The target was the DUF2283 domain-containing protein from Thermococcus.

Target sequence: MKVRYDPRGDILYIEVSSGKAAETVEIDDDLLVDYDEKGNIVGIEIWRAREVLLGEMFRKIKELGLDLKTAEVEG

Starting nanobody (VHH) binder, numbered sequentially along the chain: QLQLVESGGGLVQAGGSLRLSCTASGSPYRMGWFRQGPGKEREFVAVIFISSGRIYYVDSVKGRFTISRDNAKNTLYLQMNSLKSEDTAVYYCAASDRNIFDVDYWGKGTRVTVSS

A model of the two together, with the target as the first chain:
Amino acid sequence: MKVRYDPRGDILYIEVSSGKAAETVEIDDDLLVDYDEKGNIVGIEIWRAREVLLGEMFRKIKELGLDLKTAEVEG
Amino acid sequence: QLQLVESGGGLVQAGGSLRLSCTASGSPYRMGWFRQGPGKEREFVAVIFISSGRIYYVDSVKGRFTISRDNAKNTLYLQMNSLKSEDTAVYYCAASDRNIFDVDYWGKGTRVTVSS
């Protein structure tokens, strides 16, 4: 797995595998996922990476019912 | 084989404007601009996703540069306003069906020189 980041553009790319991408899906405004012909993820491209990653982390915390005032330790 | 042909480069005074054009022989997933200044690495400037119309810029050009595309002419534009000496570079049109770090097609480049 290879990670490439351009701090001036705030662009992150995670190469999950060296396989050939057959399809790219824009999951969200700033998030793209590359898939091979079998549907396996081969890459993830994130724009505005610092903001998106922090935002997604807090969204996941809320989705699991873990917020700052009512959070339980994930068990 | 996608071909990219740039034009519009030249000499301009600081504070001035230029518009770069790039004509493509096809319709890739995304098109954009990169630049390489003297003694520097090639850097990302701007991209437009052809289908969604989504646009991104490098921080240093936000508010000064505008990327756009004329789909009927397969032509990409970069309107560069409020130019600074640090914008001096060879500007390359780029097109990719892959990630932004593995660009598939490059133009020959067009030189922009910003004098103080």
């Amino acid at each position: 797995m290879k990670v490439r980041y351009d701090p001036r553009g705030d662009i992150l790319y995670i190469e999950v595998s060296s396989g050939k991408a057959a399809e790219t899906v824009e999951i969200d405004d700033d998030l793209l996922v590359d898939y091979d012909e079998k549907g396996n993820i081969v890459g993830i491209e994130i724009w505005r990476a610092r903001e998106v990653l922090l935002g997604e982390m807090f969204r996941k915390i809320k989705e699991l019912g873990l917020d700052l005032k009512t959070a339980e330790v994930e068990g | 084989q996608l071909q990219l042909v740039e034009s519009g480069g030249g000499l301009v005074q600081a504070g001035g404007s230029l518009r770069l054009s790039c004509t493509a022989s096809g319709s890739p997933y995304r098109m954009g601009w990169f630049r390489q200044g003297p003694g520097k690495e090639r850097e990302f400037v701007a991209v437009i996703f052809i289908s969604s119309g989504r646009i991104y810029y490098v921080d240093s050009v936000k508010g000064r540069f505008t990327i756009s595309r004329d789909n009927a002419k397969n032509t990409l534009y970069l309107q560069m306003n409020s130019l600074k000496s640090e914008d001096t570079a060879v500007y390359y049109c780029a097109a990719s069906d892959r990630n932004i770090f593995d660009v598939d097609y490059w133009g020959k480049g067009t030189r922009v020189t910003v004098s103080s």

All structures, and all gains or losses in binding, were computed rather than measured.

The binder mutant Tyr29Leu+Val103Ile was a far poorer predicted binder than the starting design, which remained the current lead. Tyr29 had rested against target Thr24, Glu26 and Leu32 and hydrogen-bonded to Glu26, whereas Val103 had made no consistent contact. The mutant could not be placed reliably on the target. Leucine lacks both the ring and the hydroxyl of tyrosine, making position 29 the likelier cause.

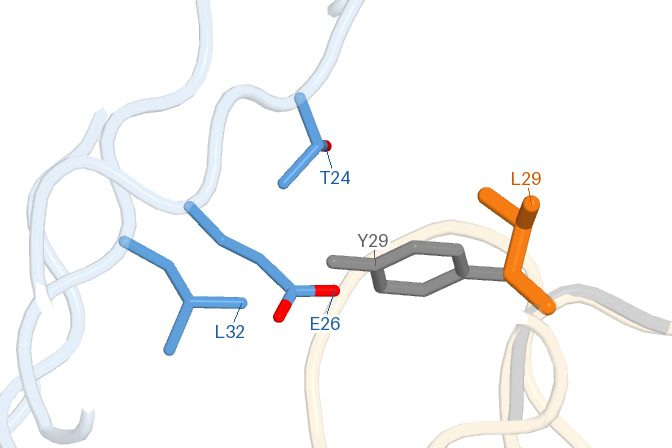
Tyr29Leu overlaid on the starting pose near target Thr24, Glu26 and Leu32, with the old side chain in gray, the new one in orange and target residues in blue. These views use one predicted model apiece and draw its polar contacts as dashes; the description keeps to bonds found in a majority of the models.

Arg54Asn+Ile100Tyr came out behind the current lead in the prediction. Arg54 had formed salt bridges with target Glu26 and Asp29, while the shorter, neutral asparagine offered only a hydrogen bond to Glu26. Tyr100 stayed against target Ile11 and Trp47 and added a hydrogen bond to Asp6, but binder Phe44, Tyr56 and Phe101 lost contacts. The missing charge may have outweighed any benefit from the tyrosine.

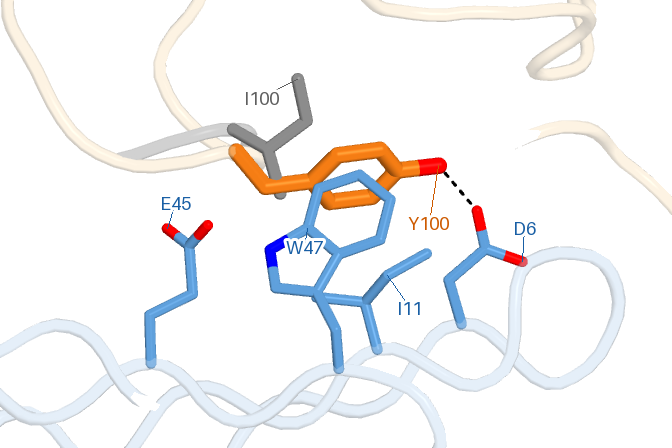
Ile100Tyr with target Asp6, Ile11, Glu45 and Trp47.

Asp97Asn+Ile100Phe was predicted to strengthen binding and became the current lead. Residue 97 only grazed target Thr24 in either form. Phe100 kept the packing against target Ile11 and Trp47 and the backbone hydrogen bond to Glu45, trading packing on Glu45 for Asp6. Binder Phe44 and Phe101 gave up some contacts. The larger ring may have covered this partly hydrophobic patch better, although removing a negative charge near an acidic target could also have helped.

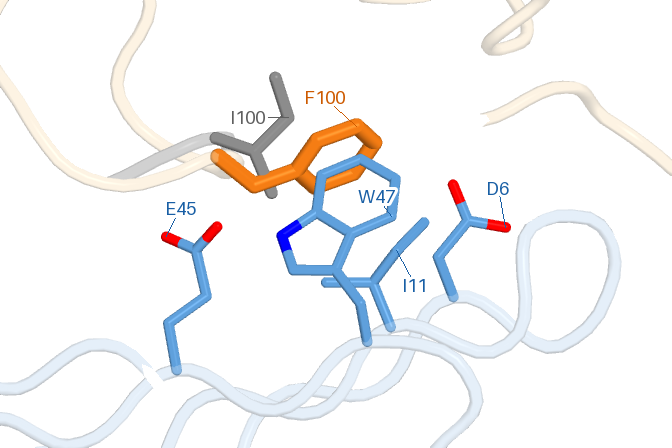
Ile100Phe with target Asp6, Ile11, Glu45 and Trp47.

Tyr29Leu+Phe100Ile fell far behind the new lead in the prediction and yielded no dependable complex. It removed the tyrosine that bonded to target Glu26, together with the ring lying against target Asp6, Ile11 and Trp47. Since isoleucine at position 100 had been compatible with the starting interface, suspicion again fell mainly on Tyr29Leu.

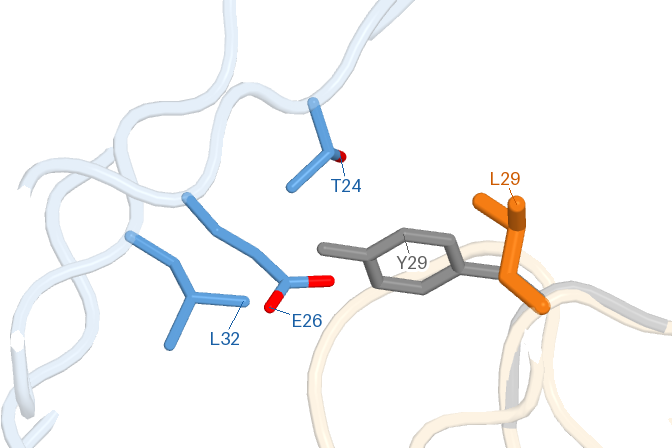
Tyr29Leu overlaid on the lead's pose, beside target Thr24, Glu26 and Leu32.

Asn99Leu+Asp102Asn was predicted to weaken binding greatly. In the current lead, Asn99 lay against target Tyr13 and Asp102 formed a salt bridge with target Arg4. The substitutions made the first position nonpolar and removed the charge from the second. Either could have mattered, and the mutant's placement was too uncertain to distinguish them.

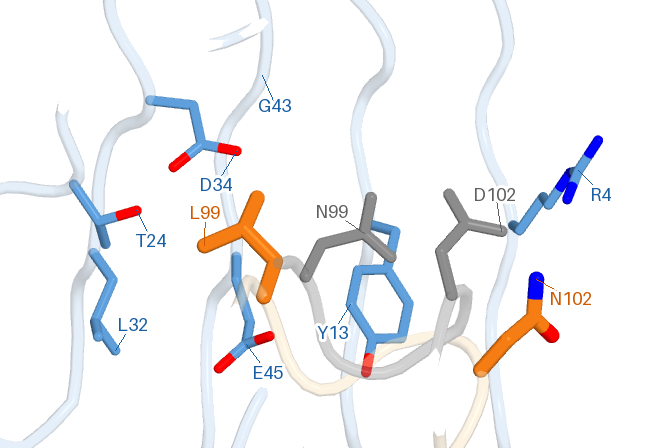
Asn99Leu+Asp102Asn with surrounding target residues, including Arg4, Tyr13 and Glu45.

Phe49Tyr+Arg54His was a much poorer predicted binder, with no well-defined binding orientation. Phe49 had contacted target Leu32 and Trp47, a hydrophobic setting where an added hydroxyl might be costly to bury. Arg54 had paired with target Glu26 and hydrogen-bonded to the backbone of Asp29. Histidine, shorter and mostly uncharged, was probably less suited to that acidic patch.

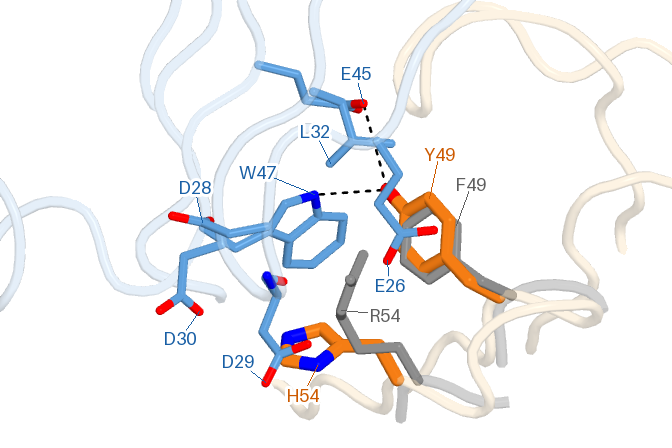
Phe49Tyr+Arg54His with target residues including Glu26, Asp29, Leu32 and Trp47.

For Tyr29Leu+Asn99Gly, the prediction was much weaker binding, and no trustworthy complex emerged. Beyond removing the tyrosine that spanned target Thr24, Glu26 and Leu32, this mutant deleted the side chain beside target Tyr13. Glycine may also have loosened the binder loop carrying Phe100 and Phe101, though its effect could not be separated from that of Tyr29Leu.

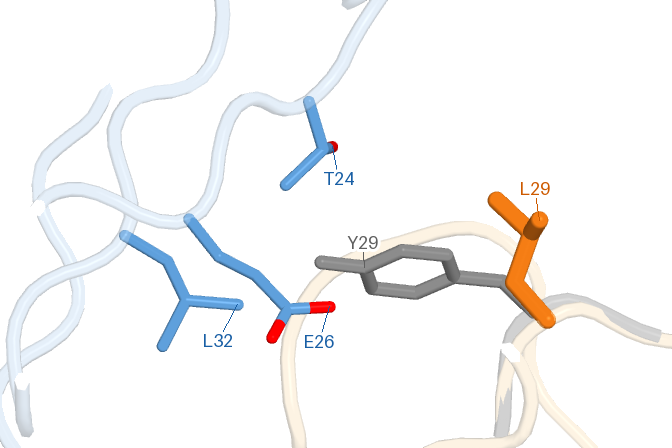
Tyr29Leu superimposed on the lead's pose, with target Thr24, Glu26 and Leu32.

Tyr29Arg+Phe100Asp came out far behind in the prediction and could not be positioned with confidence. Both substitutions exchanged an aromatic ring for a charge. Arginine might in principle have paired with target Glu26, but would hardly reproduce the flat packing of Tyr29. Aspartate at position 100 would have faced hydrophobic Ile11 and Trp47 and acidic Asp6 and Glu45 on the target, a likely mismatch in both respects.

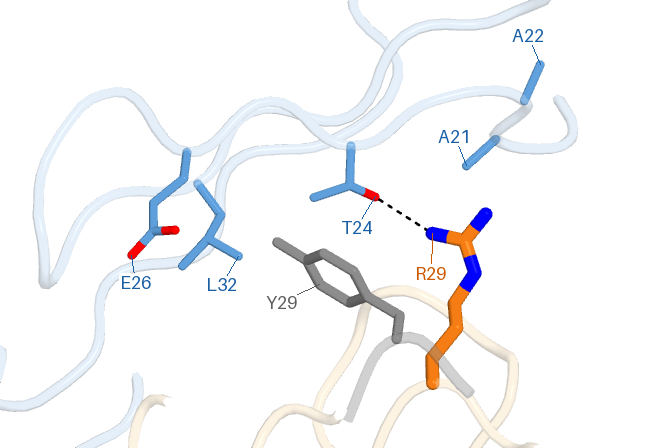
Tyr29Arg with target Ala21, Ala22, Thr24, Glu26 and Leu32.

Tyr29Asn+Asp102Glu was predicted to weaken binding sharply. Asn29 scarcely reached target Thr24 and no longer touched Glu26 or Leu32. Glu102 preserved the salt bridge to target Arg4 but brought its charge close to target Glu15. Binder Phe100 lost its contacts with target Asp6, Ile11 and Glu45, although Phe44 and Phe101 regained packing on Ile11. Lost packing and charge repulsion may both have contributed.

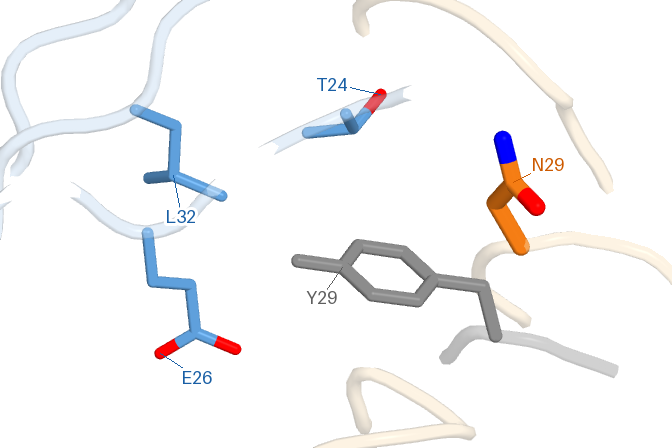
Tyr29Asn with target Thr24, Glu26 and Leu32.

Pro28Phe+Asp104Glu came out ahead in the prediction and became the current lead, retaining Asp97Asn+Ile100Phe. Neither position touched the target consistently, before or after. Elsewhere, binder Phe49 gained packing against target Glu26, and the salt bridge from binder Asp102 to target Arg4 disappeared. These contacts did not explain the gain, though replacing the proline next to Tyr29 could have altered the shape of that loop.

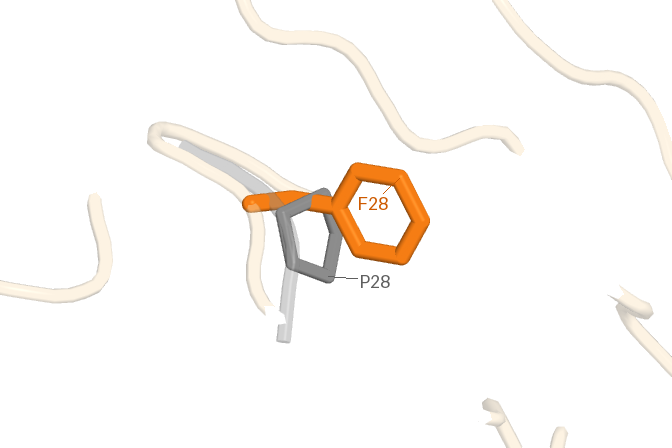
Pro28Phe, with no target residue near enough to be drawn.

Tyr56Phe+Phe101Leu was a far poorer predicted binder than this lead and had no reliable bound structure. Tyr56 had hydrogen-bonded to the side chain and backbone of target Asp30 while lying against Trp47 and Arg48. Phe101 had covered target Arg4, Tyr5, Asp6 and Tyr13. Removing the hydroxyl at one site and the ring at the other probably undermined separate parts of the interface at once.

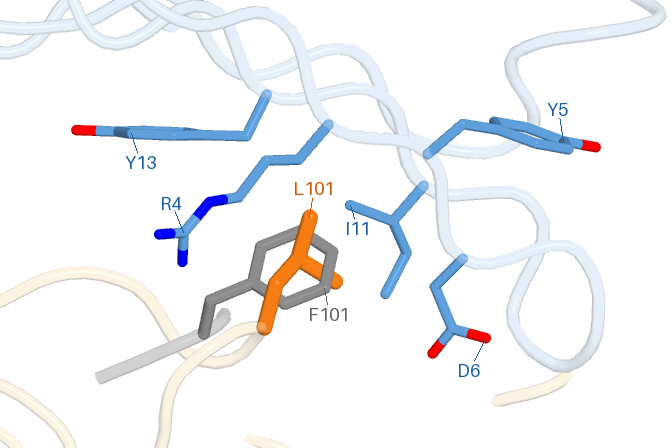
Phe101Leu with target Arg4, Tyr5, Asp6, Ile11 and Tyr13.

Tyr29Leu+Phe100Ile, now made in the lead carrying Phe28 and Glu104, was again predicted to weaken binding, though less severely. Leu29 reached only target Thr24, losing Glu26 and Leu32, which supported the earlier reading that leucine could not stand in for tyrosine. Ile100 resumed the contacts it had made in the starting design. Binder Arg54 exchanged its salt bridge with target Glu26 for one with Asp30, approaching the like charge of target Arg48.

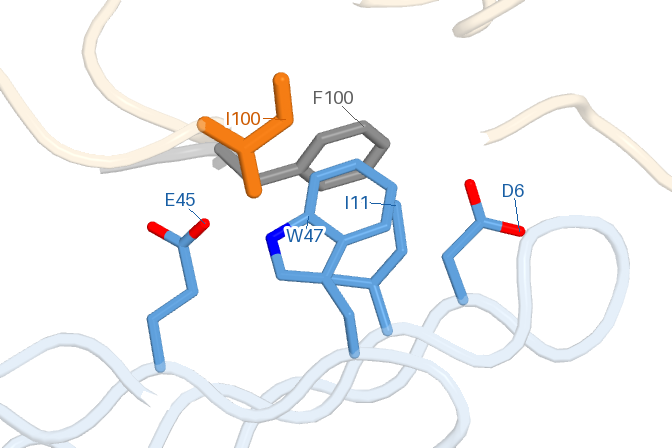
Phe100Ile with target Asp6, Ile11, Glu45 and Trp47.

Arg30Leu+Phe100Ile came out far behind the current lead in the prediction, its position on the target unresolved. Binder Arg30 had formed a salt bridge with target Glu45, which also hydrogen-bonded to the backbone of Phe100. Because Ile100 had maintained that backbone bond in other designs, replacing the charge at position 30 with a nonpolar group seemed the more damaging change.

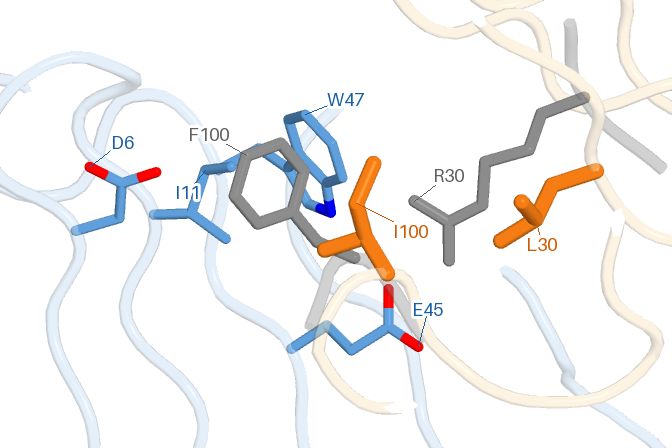
Arg30Leu+Phe100Ile with target Asp6, Ile11, Glu45 and Trp47.

Binding was predicted to be much weaker with Tyr56Arg+Phe101Asn, for which no convincing complex was obtained. Arginine at position 56 might have paired with target Asp30, but it replaced a ring that had lain against Trp47 and risked repulsion from target Arg48. The small, polar Asn101 was unlikely to cover target Arg4, Tyr5, Asp6 and Tyr13 as phenylalanine had.

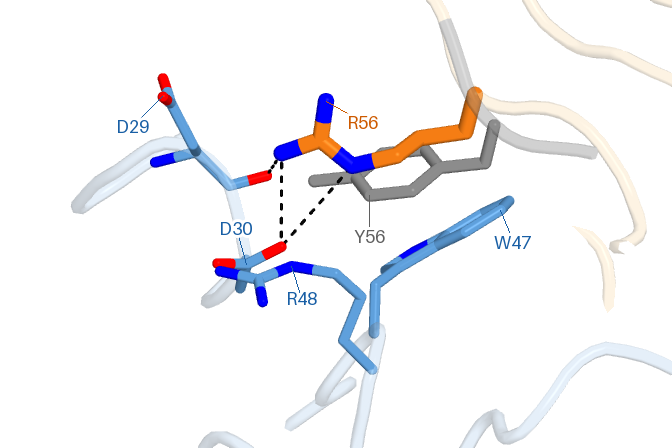
Tyr56Arg with target Asp29, Asp30, Trp47 and Arg48.

Arg54Leu+Tyr56Ile was a much poorer predicted binder and lacked a dependable binding mode. In the current lead, Arg54 formed salt bridges with target Glu26 and Asp29, and Tyr56 hydrogen-bonded to target Asp30. Aliphatic side chains can supply neither interaction, so this acidic stretch presumably lost its main polar partners.

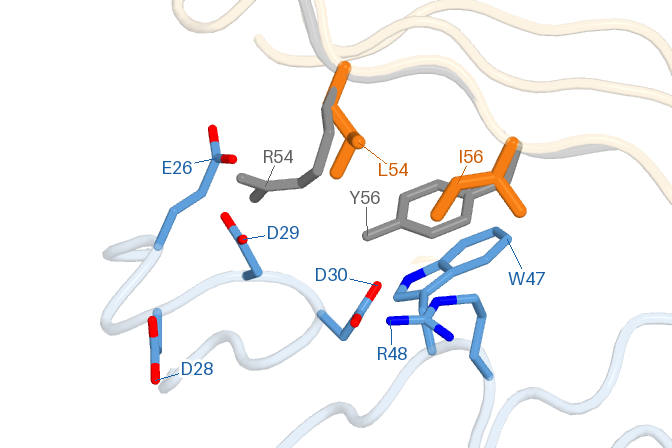
Arg54Leu+Tyr56Ile overlaid on the lead's pose, with target residues including Glu26, Asp29, Asp30 and Trp47.

Arg30Lys+Ser52His came out behind in the prediction. Lys30 kept the salt bridge to target Glu45, and His52 kept the hydrogen bond to target Glu26 while also packing against it. However, binder Tyr29 and Phe49 both lost contact with Glu26. The bulkier histidine may have crowded these neighbors, so that a local gain cost more elsewhere, although a contribution from the lysine could not be excluded.

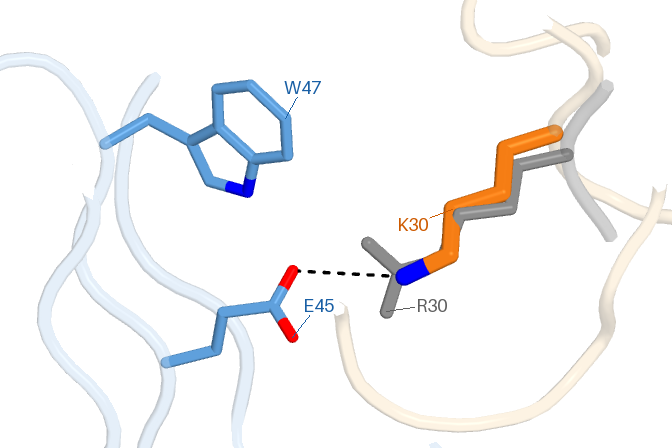
Arg30Lys with target Glu45 and Trp47.

Phe49Met+Arg54His was predicted to weaken binding. Met49 still touched target Glu26 but lost the packing against Leu32 and Trp47. His54 made hydrogen bonds to target Glu26 and Asp29 where arginine had made salt bridges, and binder Tyr56 lost a hydrogen bond to target Asp30. Reduced hydrophobic contact and weaker electrostatic attraction were both plausible causes.

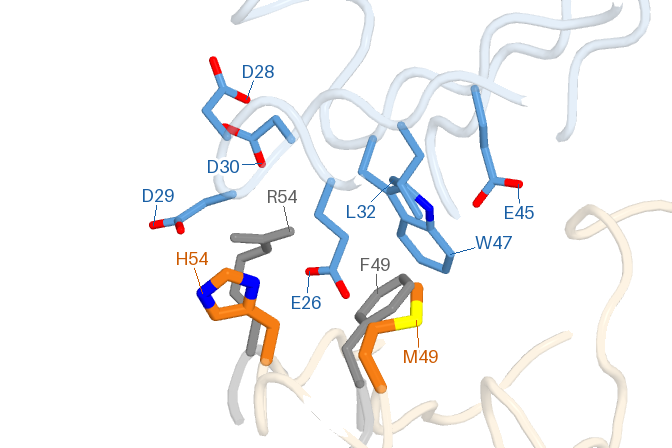
Phe49Met+Arg54His with target residues including Glu26, Asp29, Asp30, Leu32 and Trp47.

Arg30Phe+Phe49Lys was a far poorer predicted binder, and its bound arrangement remained uncertain. Phenylalanine could not replace the salt bridge from Arg30 to target Glu45. Lysine, although potentially attracted to target Glu26, put a charge where Phe49 had met target Leu32 and Trp47. Moving the positive charge and the ring into each other's places probably suited neither site.

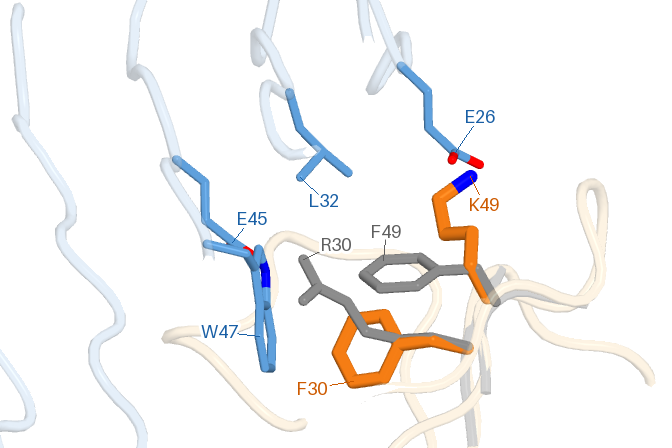
Arg30Phe+Phe49Lys overlaid on the lead's pose, with target Glu26, Leu32, Glu45 and Trp47.

The best design overall carried Pro28Phe+Asp97Asn+Ile100Phe+Asp104Glu. It was a far better predicted binder than the starting nanobody, and its interface was modelled with moderate confidence. The substitutions had entered in pairs, so none could be credited alone.

Final sequence: QLQLVESGGGLVQAGGSLRLSCTASGSFYRMGWFRQGPGKEREFVAVIFISSGRIYYVDSVKGRFTISRDNAKNTLYLQMNSLKSEDTAVYYCAASNRNFFDVEYWGKGTRVTVSS

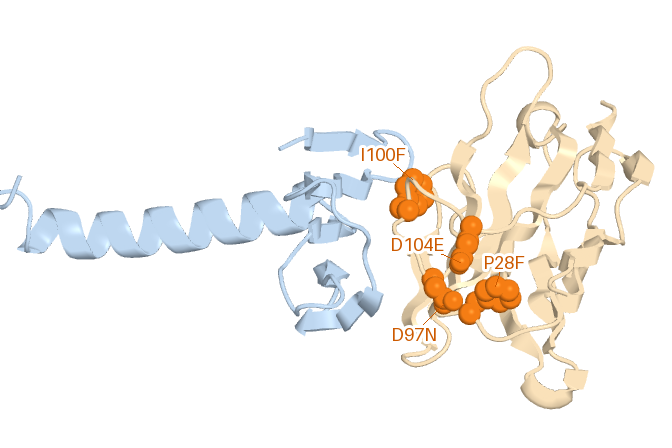
The final complex, with the target in pale blue, the binder in pale orange and the side chains that differ from the start as orange spheres.

Taken together, the predictions favored aromatic side chains laid across the target's strands. These were binder Tyr29 against target Thr24, Glu26 and Leu32; Phe49 against target Glu26, Leu32 and Trp47; Phe100 against target Asp6, Ile11 and Trp47; and Phe101 against target Arg4, Tyr5, Asp6 and Tyr13. They also favored positive charges and hydrogen-bond donors opposite the target's acids: Arg30 for target Glu45, Arg54 for target Glu26 and Asp29, Tyr56 for target Asp30, and the small Ser52 for target Glu26. Binder Glu43 and Val58 at target Arg8, and binder Phe44 and Val47 at target Trp47, added contacts but were never varied, while Asn99 lay against target Tyr13.

The predictions disfavored mutants that replaced the interface rings with aliphatic, small polar or charged side chains, removed the positive charge at binder position 30 or 54, or added bulk at position 52. Every mutant lacking Tyr29 or Tyr56 fell behind, although each also carried a second substitution. The favored designs left this aromatic and charged network in place, combining phenylalanine at position 100 with changes at positions that made little or no contact with the target.